# Fitting a minibinder to a DUF302 protein

An isoleucine on a strand, lying beside a helix, marks this site on a bacterial DUF302 domain-containing protein. It offers a partner both a greasy side chain and a backbone that can hydrogen-bond. The partner here is a minibinder of 83 residues. All structures and outcomes are computed, with nothing measured in a laboratory.

Target: MTLGAYGQPRYGITKTLDGVSMDQAVAAVTQALAAEGFGILSEIDVQSTLKQKIDVSIGGYRILGACSPALAHQALSAEPGIGLLMPCNVVVAEEPEGIVVSIVDPVALFEPLRRDDLREFAEQVRGQLTRAMDTL

Starting binder: GPYDFDFKGLNNAQKAFAFAEVFAEQAEDTDDLSYAEMHYFNAKIQVAAVLGSDDEDDAKLARKLLEIYQKEIDKLKAKKAAQ

A model of the two together, with the target as the first chain:
Amino acid sequence: MTLGAYGQPRYGITKTLDGVSMDQAVAAVTQALAAEGFGILSEIDVQSTLKQKIDVSIGGYRILGACSPALAHQALSAEPGIGLLMPCNVVVAEEPEGIVVSIVDPVALFEPLRRDDLREFAEQVRGQLTRAMDTL
Amino acid sequence: GPYDFDFKGLNNAQKAFAFAEVFAEQAEDTDDLSYAEMHYFNAKIQVAAVLGSDDEDDAKLARKLLEIYQKEIDKLKAKKAAQ
């Protein structure tokens, strides 16, 4: 089974890297996020999980949970239920043209909350994530 | 630039080892078990990218560090579960 093309989701900041392995792309985005104060907390290997659990083969697809502890504390203090929208997910996925690296746009993600303070916070976080992605 | 992803490049390996060392130092400098675990996991991510290096010394070092970081992660998980 083949997934459709990853595309340019409106709720993400997305870039395709040439000439790298999946592991190299994960290391690169981890370095870029560290410069902005984010660390990777978690990883889901979707390719391996689908193969092992339901015998479905897809290309490489990894979901990383990225977190800035200081920013997480701010968000949770303002809205404890915001944990449903955290951590910031990063997708690293294999495509014929290269390796997709895609991170959630927190402005799009937080928009349904309808809170100006959280929108301003999300805009600041998007700035940080955009800077990280631009370095890839 | 800093994102040269040459699969055979030692400059990528040197950068990865440097970041791994920084992450491991951060893990050692905190009393927060979850924060320490995150940092060791990030160190592990860095050295995993070097496992495929054509440089035998780099690949060997990457395997050794990966094992060390995984043991630290396992210890921290055990400490967290005991709390």

Each mutant is made from, and compared with, the best design so far, called the template.

## Phe23 to Thr

Problem: Should we expect Phe23 to Thr to leave binding intact, or change it?

Solution: Predicted binding stays about the same, and the template is kept. Phe23, on the binder's first helix, rests against target Thr30 and Ala34. Threonine makes no lasting contact and the binder shifts, so the ring appears dispensable here.

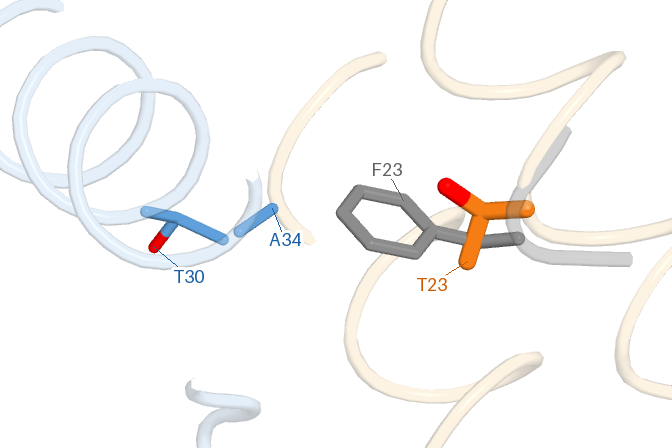
Phe23 to Thr, with the old side chain gray, the new one orange, and target Thr30 and Ala34 blue. Throughout, dashed lines are the polar contacts of just the one model drawn; the text counts only contacts that most of the models share.

## Tyr3 to Val and Ile45 to Asn

Problem: With Tyr3 to Val and Ile45 to Asn, is this a worse predicted binder than the template?

Solution: Yes, it is predicted to bind worse, and its placement becomes uncertain. Loop residue Tyr3 has no stable contact in this template, whereas Ile45, on the second helix, nestles among target Val26, Ala27, Thr30 and Ile40. A polar amide in that largely nonpolar patch is the likelier cause, though the substitutions are not separated.

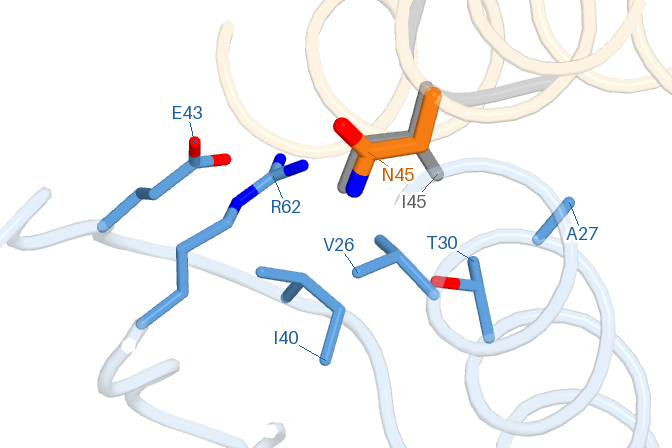
Ile45 to Asn among target Val26, Ala27, Thr30 and Ile40.

## Asn42 to Met

Problem: Is the effect of Asn42 to Met on predicted affinity positive, negative or null?

Solution: Strongly negative. Asn42, on the second helix, touches target Thr30 and Ile40 and hydrogen-bonds to the Ile40 backbone. Methionine has no amide to supply that bond, which may explain why the mutant cannot be docked with confidence.

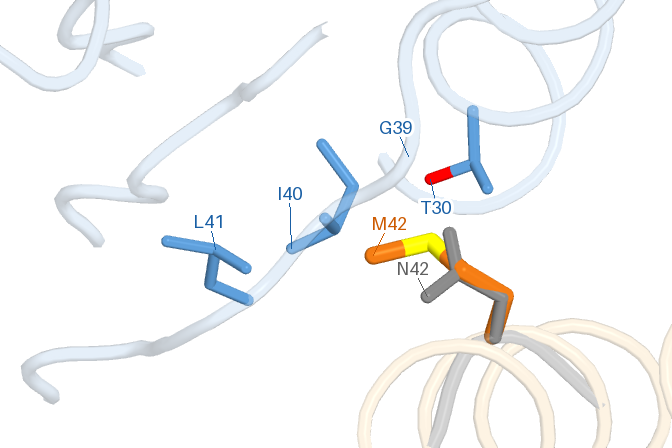
Asn42 to Met, overlaid on the template's pose, by target Thr30 and Ile40.

## Gln46 to Leu

Problem: Gain, loss or no change in modelled binding from Gln46 to Leu?

Solution: A large loss. Gln46, a helical turn beyond Asn42, hydrogen-bonds to target Gln31 and the backbone of target Ala27. Leucine's side chain can do neither, and the mutant has no reliable placement, suggesting that these bonds help position the helix.

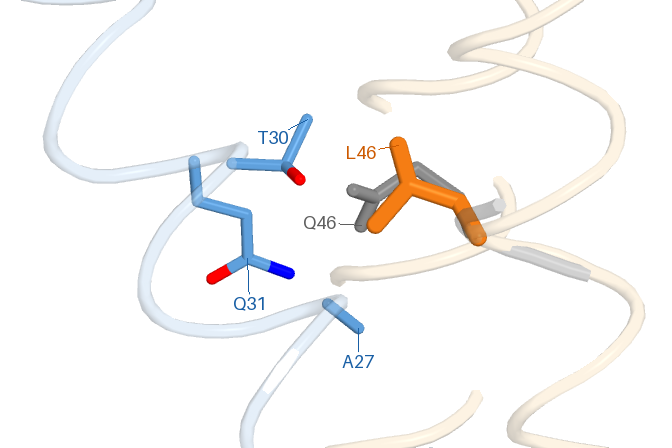
Gln46 to Leu, overlaid on the template's pose, by target Ala27, Thr30 and Gln31.

## Phe41 to Asp and Asn42 to His

Problem: Does the mutant with Phe41 to Asp and Asn42 to His outperform the template in predicted binding?

Solution: No, it falls far short, with no dependable pose. Phe41, on the second helix, covers target Ile40 and Ser42. Aspartate swaps that cover for a charge, while histidine may fit poorly where Asn42 bonds to the strand. Either or both could be responsible.

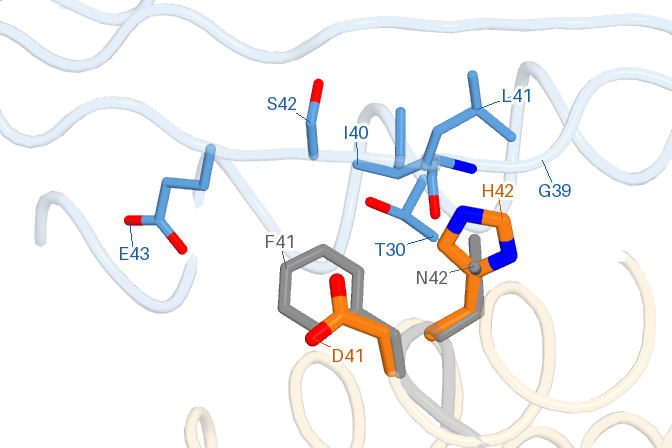
Phe41 to Asp and Asn42 to His, overlaid on the template's pose, along target Ile40, Leu41 and Ser42.

## Phe5 to Tyr and Phe7 to Tyr

Problem: Should we expect Phe5 to Tyr and Phe7 to Tyr to preserve binding, or alter it?

Solution: They alter predicted binding for the better, and this mutant becomes the template. In the binder's opening loop, Phe5 lies against target Leu17, Val20 and Ala28, while Phe7 has no regular partner. Neither tyrosine holds a steady contact, so the contacts do not explain the gain, and neither substitution can be credited alone.

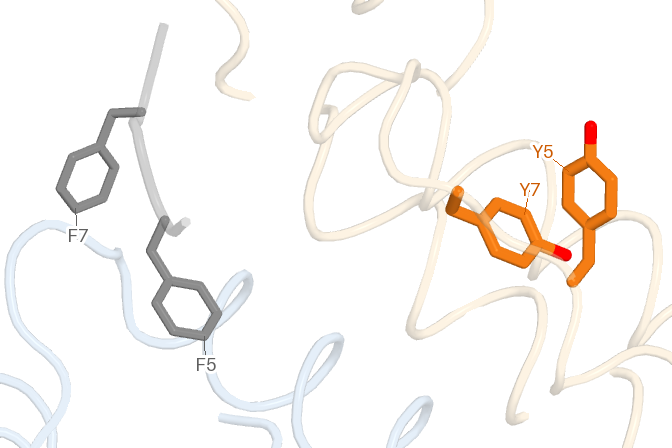
Phe5 to Tyr and Phe7 to Tyr, with the old binder laid onto the new pose.

## Met38 to Tyr and Asn42 to Met

Problem: Do Met38 to Tyr and Asn42 to Met make a weaker predicted binder?

Solution: Yes, far weaker, and its position is uncertain. Met38, on the second helix, lies over target Gly39 and Leu41. Asn42 to Met is already very damaging alone, so this pair says little about tyrosine at position 38.

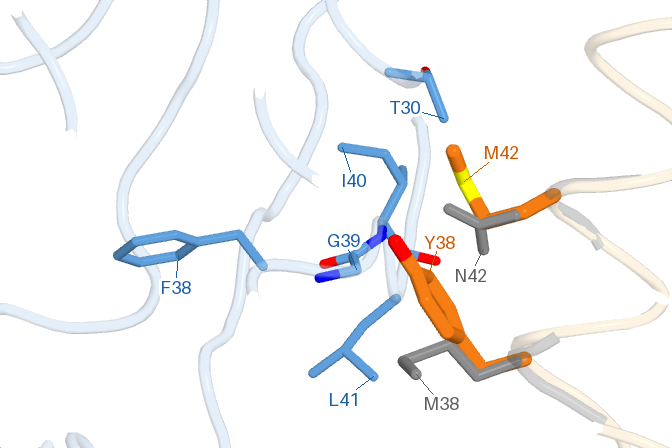
Met38 to Tyr and Asn42 to Met, overlaid on the template's pose, by target Gly39, Ile40 and Leu41.

## Tyr35 to His

Problem: Does Tyr35 to His have a positive, negative or null effect on computed affinity?

Solution: Essentially null, so Tyr35 stays. On the second helix, either ring leans on target Pro69. Aromatic rings often stack well against proline, and the smaller one seems sufficient.

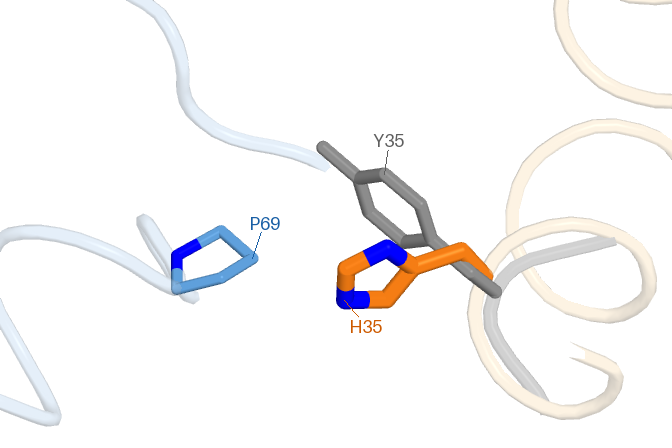
Tyr35 to His beside target Pro69.

## Ile45 to Tyr

Problem: Gain, loss or no change in predicted binding from Ile45 to Tyr?

Solution: A large loss, with no convincing placement. Isoleucine fits between the target's helix and strand, at Val26 and Ile40. A long ring tipped with a hydroxyl is probably too bulky and too polar for that space.

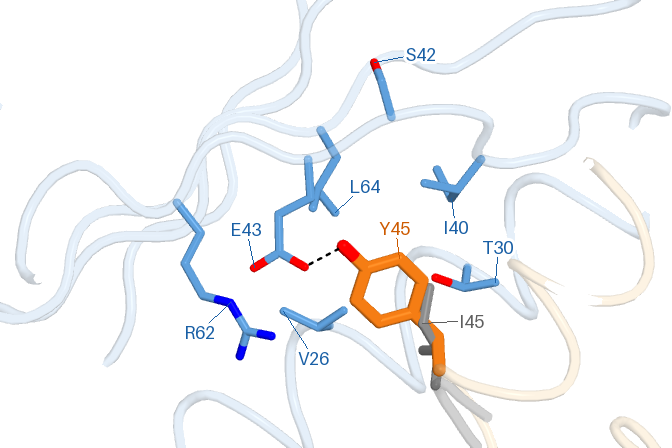
Ile45 to Tyr near target Val26, Ile40, Glu43 and Leu64.

## Ile45 to Gln

Problem: Is the Ile45 to Gln mutant expected to bind better than the template?

Solution: No, it is expected to bind far worse, and its pose is unresolved. Glutamine is flexible and slimmer than tyrosine, so bulk alone seems an unlikely explanation. The patch around target Val26 and Ile40 probably disfavors a buried amide.

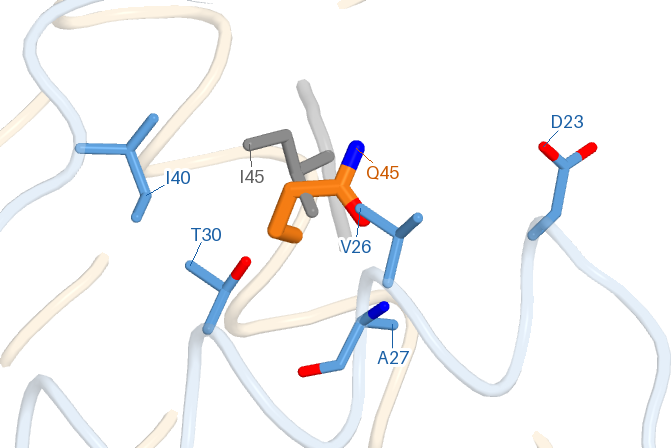
Ile45 to Gln among target Val26, Ala27, Thr30 and Ile40.

## Asn12 to Ile

Problem: Should Asn12 to Ile leave modelled binding intact, or change it?

Solution: Change it, much for the better, and the substitution is carried forward. Asn12, on the first helix, has no persistent target contact, but isoleucine settles against target Gln24. Its branched hydrocarbon plausibly covers the nonpolar stem of that glutamine, and it may also suit a helix better than asparagine does.

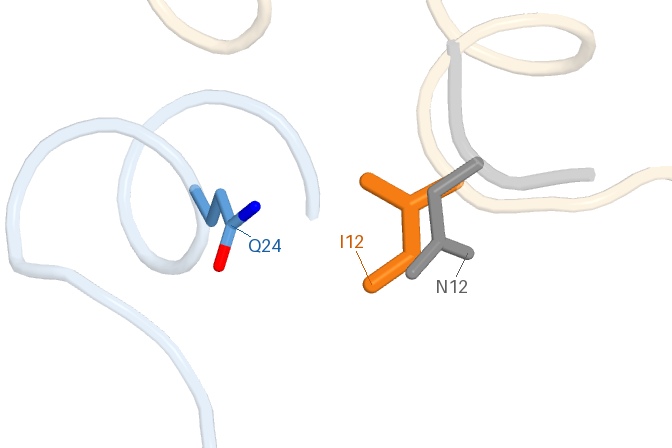
Asn12 to Ile beside target Gln24.

## Ala48 to Lys

Problem: Is predicted binding worse after Ala48 to Lys?

Solution: No, it is better, and Lys48 joins the template. At this second-helix position, alanine and lysine both merely graze target Asp23. Attraction between opposite charges could help, but no salt bridge appears, and the contacts leave the gain unexplained.

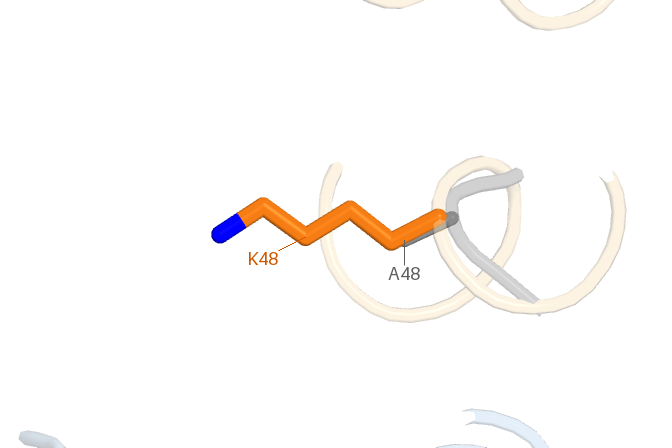
Ala48 to Lys, with no target residue near enough to draw.

## Tyr3 to Met

Problem: Is the predicted effect of Tyr3 to Met on affinity positive, negative or null?

Solution: About null, and Tyr3 is retained. In the present template, this loop residue reaches target Ala34 and Ala35. Methionine keeps only the Ala34 contact, suggesting that a flexible nonpolar chain serves about as well as the ring.

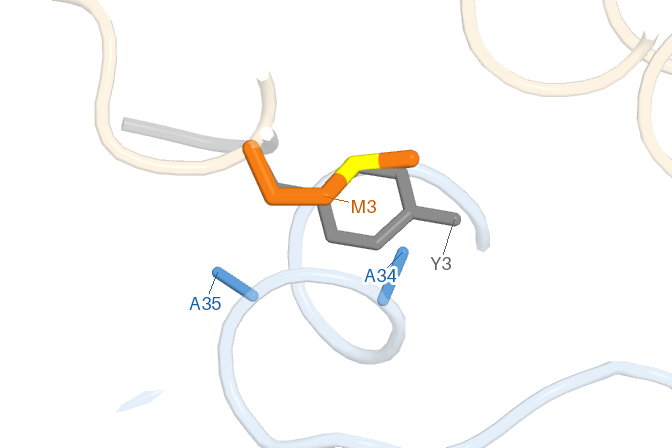
Tyr3 to Met beside target Ala34 and Ala35.

## Ile12 to Leu

Problem: Gain, loss or no change in computed binding from Ile12 to Leu?

Solution: No real change, so Ile12 remains. Where isoleucine presses on target Gln24, leucine only brushes it and target Val20, while binder Ala49 picks up a contact with target Asp23. Nonpolar character may matter more here than exact shape.

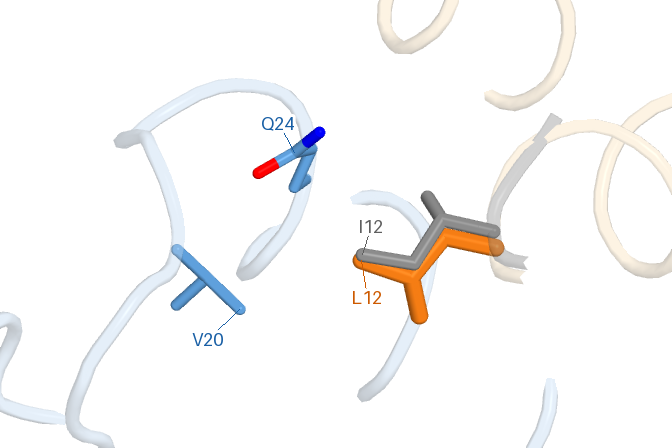
Ile12 to Leu near target Val20 and Gln24.

## Phe19 to Thr and Tyr35 to Ile

Problem: Does the mutant with Phe19 to Thr and Tyr35 to Ile beat the template in predicted binding?

Solution: No, it underperforms. On the first helix, threonine still meets target Gln31, as Phe19 does, but offers less surface. Ile35 loses the tyrosine's contact with target Pro69. Removing either ring could account for the decline.

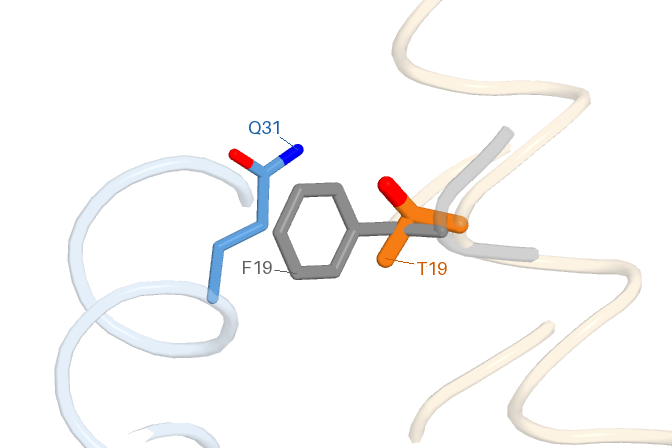
Phe19 to Thr beside target Gln31.

## Gln46 to Ile

Problem: Should we expect binding to stay the same after Gln46 to Ile, or change?

Solution: It is predicted to change, much for the worse. Isoleucine touches target Ala27, Thr30 and Gln31, but the hydrogen bonds are gone. Binder Phe23 also parts from target Thr30, binder Ile45 parts from target Ala27, and binder Lys48 nears the like-charged target Arg62. As with leucine, nonpolar bulk seems unable to replace glutamine's bonds.

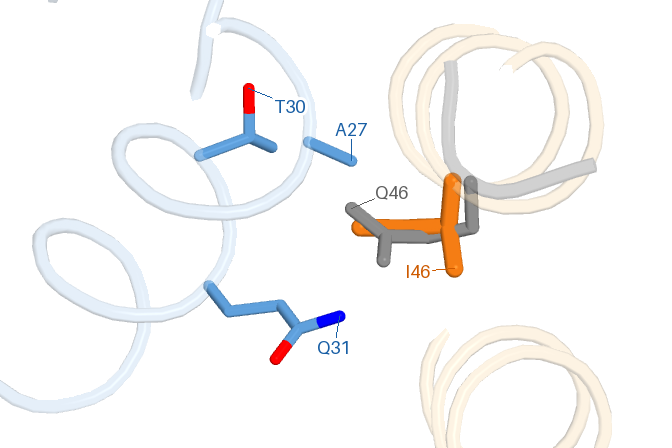
Gln46 to Ile against target Ala27, Thr30 and Gln31.

## Ile45 to Phe

Problem: Does Ile45 to Phe give a poorer predicted binder than the template?

Solution: Yes, it is predicted to bind worse. The ring keeps contact with target Val26 and Ile40, but leaves Ala27 and Thr30 and reaches Glu43 instead. Being nonpolar is apparently not enough, as the compact isoleucine fits more closely against the target's helix.

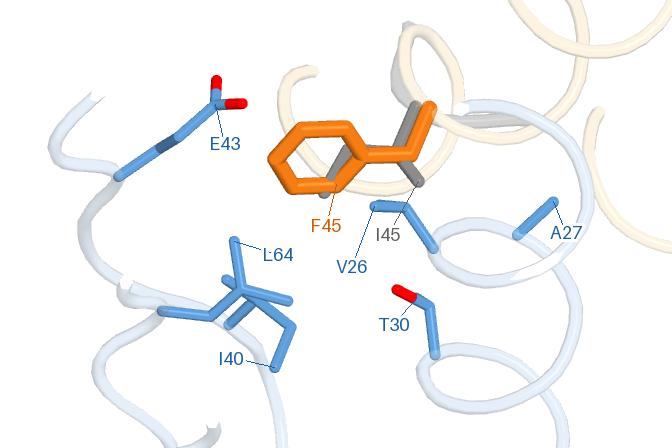
Ile45 to Phe among target Val26, Ala27, Thr30, Ile40 and Glu43.

## Phe19 to Asn and Met38 to Gln

Problem: Is the combined effect of Phe19 to Asn and Met38 to Gln on modelled affinity positive, negative or null?

Solution: Strongly negative. Asn19 still meets target Gln31, and Gln38 still lies over target Gly39 and Leu41, but binder Gln46 loses both its hydrogen bond and its packing with Gln31. Replacing nonpolar side chains with amides may loosen the neighboring interface, although neither substitution is tested alone.

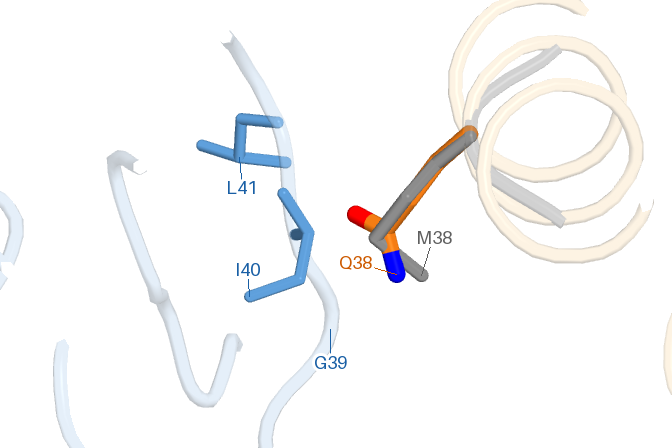
Met38 to Gln over target Gly39, Ile40 and Leu41.

## What this target wants from a binder

The best design carries Phe5 to Tyr, Phe7 to Tyr, Asn12 to Ile and Ala48 to Lys. It is predicted to bind far better than the start, through a confidently modelled interface.

Final binder: GPYDYDYKGLNIAQKAFAFAEVFAEQAEDTDDLSYAEMHYFNAKIQVKAVLGSDDEDDAKLARKLLEIYQKEIDKLKAKKAAQ

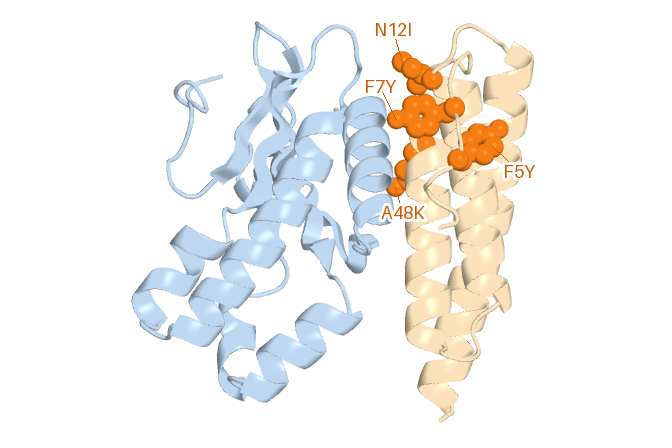
The final complex, with the target pale blue, the binder pale orange, and side chains that differ from the start as orange spheres.

The predictions favor an interface carried by the binder's second helix. Asn42 bonds to the backbone of target Ile40, Gln46 bonds to target Ala27 and Gln31, and the compact, nonpolar Ile45 fills the space between the target's helix and strand.

Around this core, they favor isoleucine or leucine at binder position 12, lysine at 48, and the tyrosine pair at 5 and 7. Keeping Phe19, Met38 and Phe41 is prudent, although that evidence comes only from paired substitutions. The edges are more forgiving, accepting methionine at 3, threonine at 23 and histidine at 35.

The predictions argue against nonpolar replacements for the amides at 42 and 46, and against polar or aromatic side chains at 45.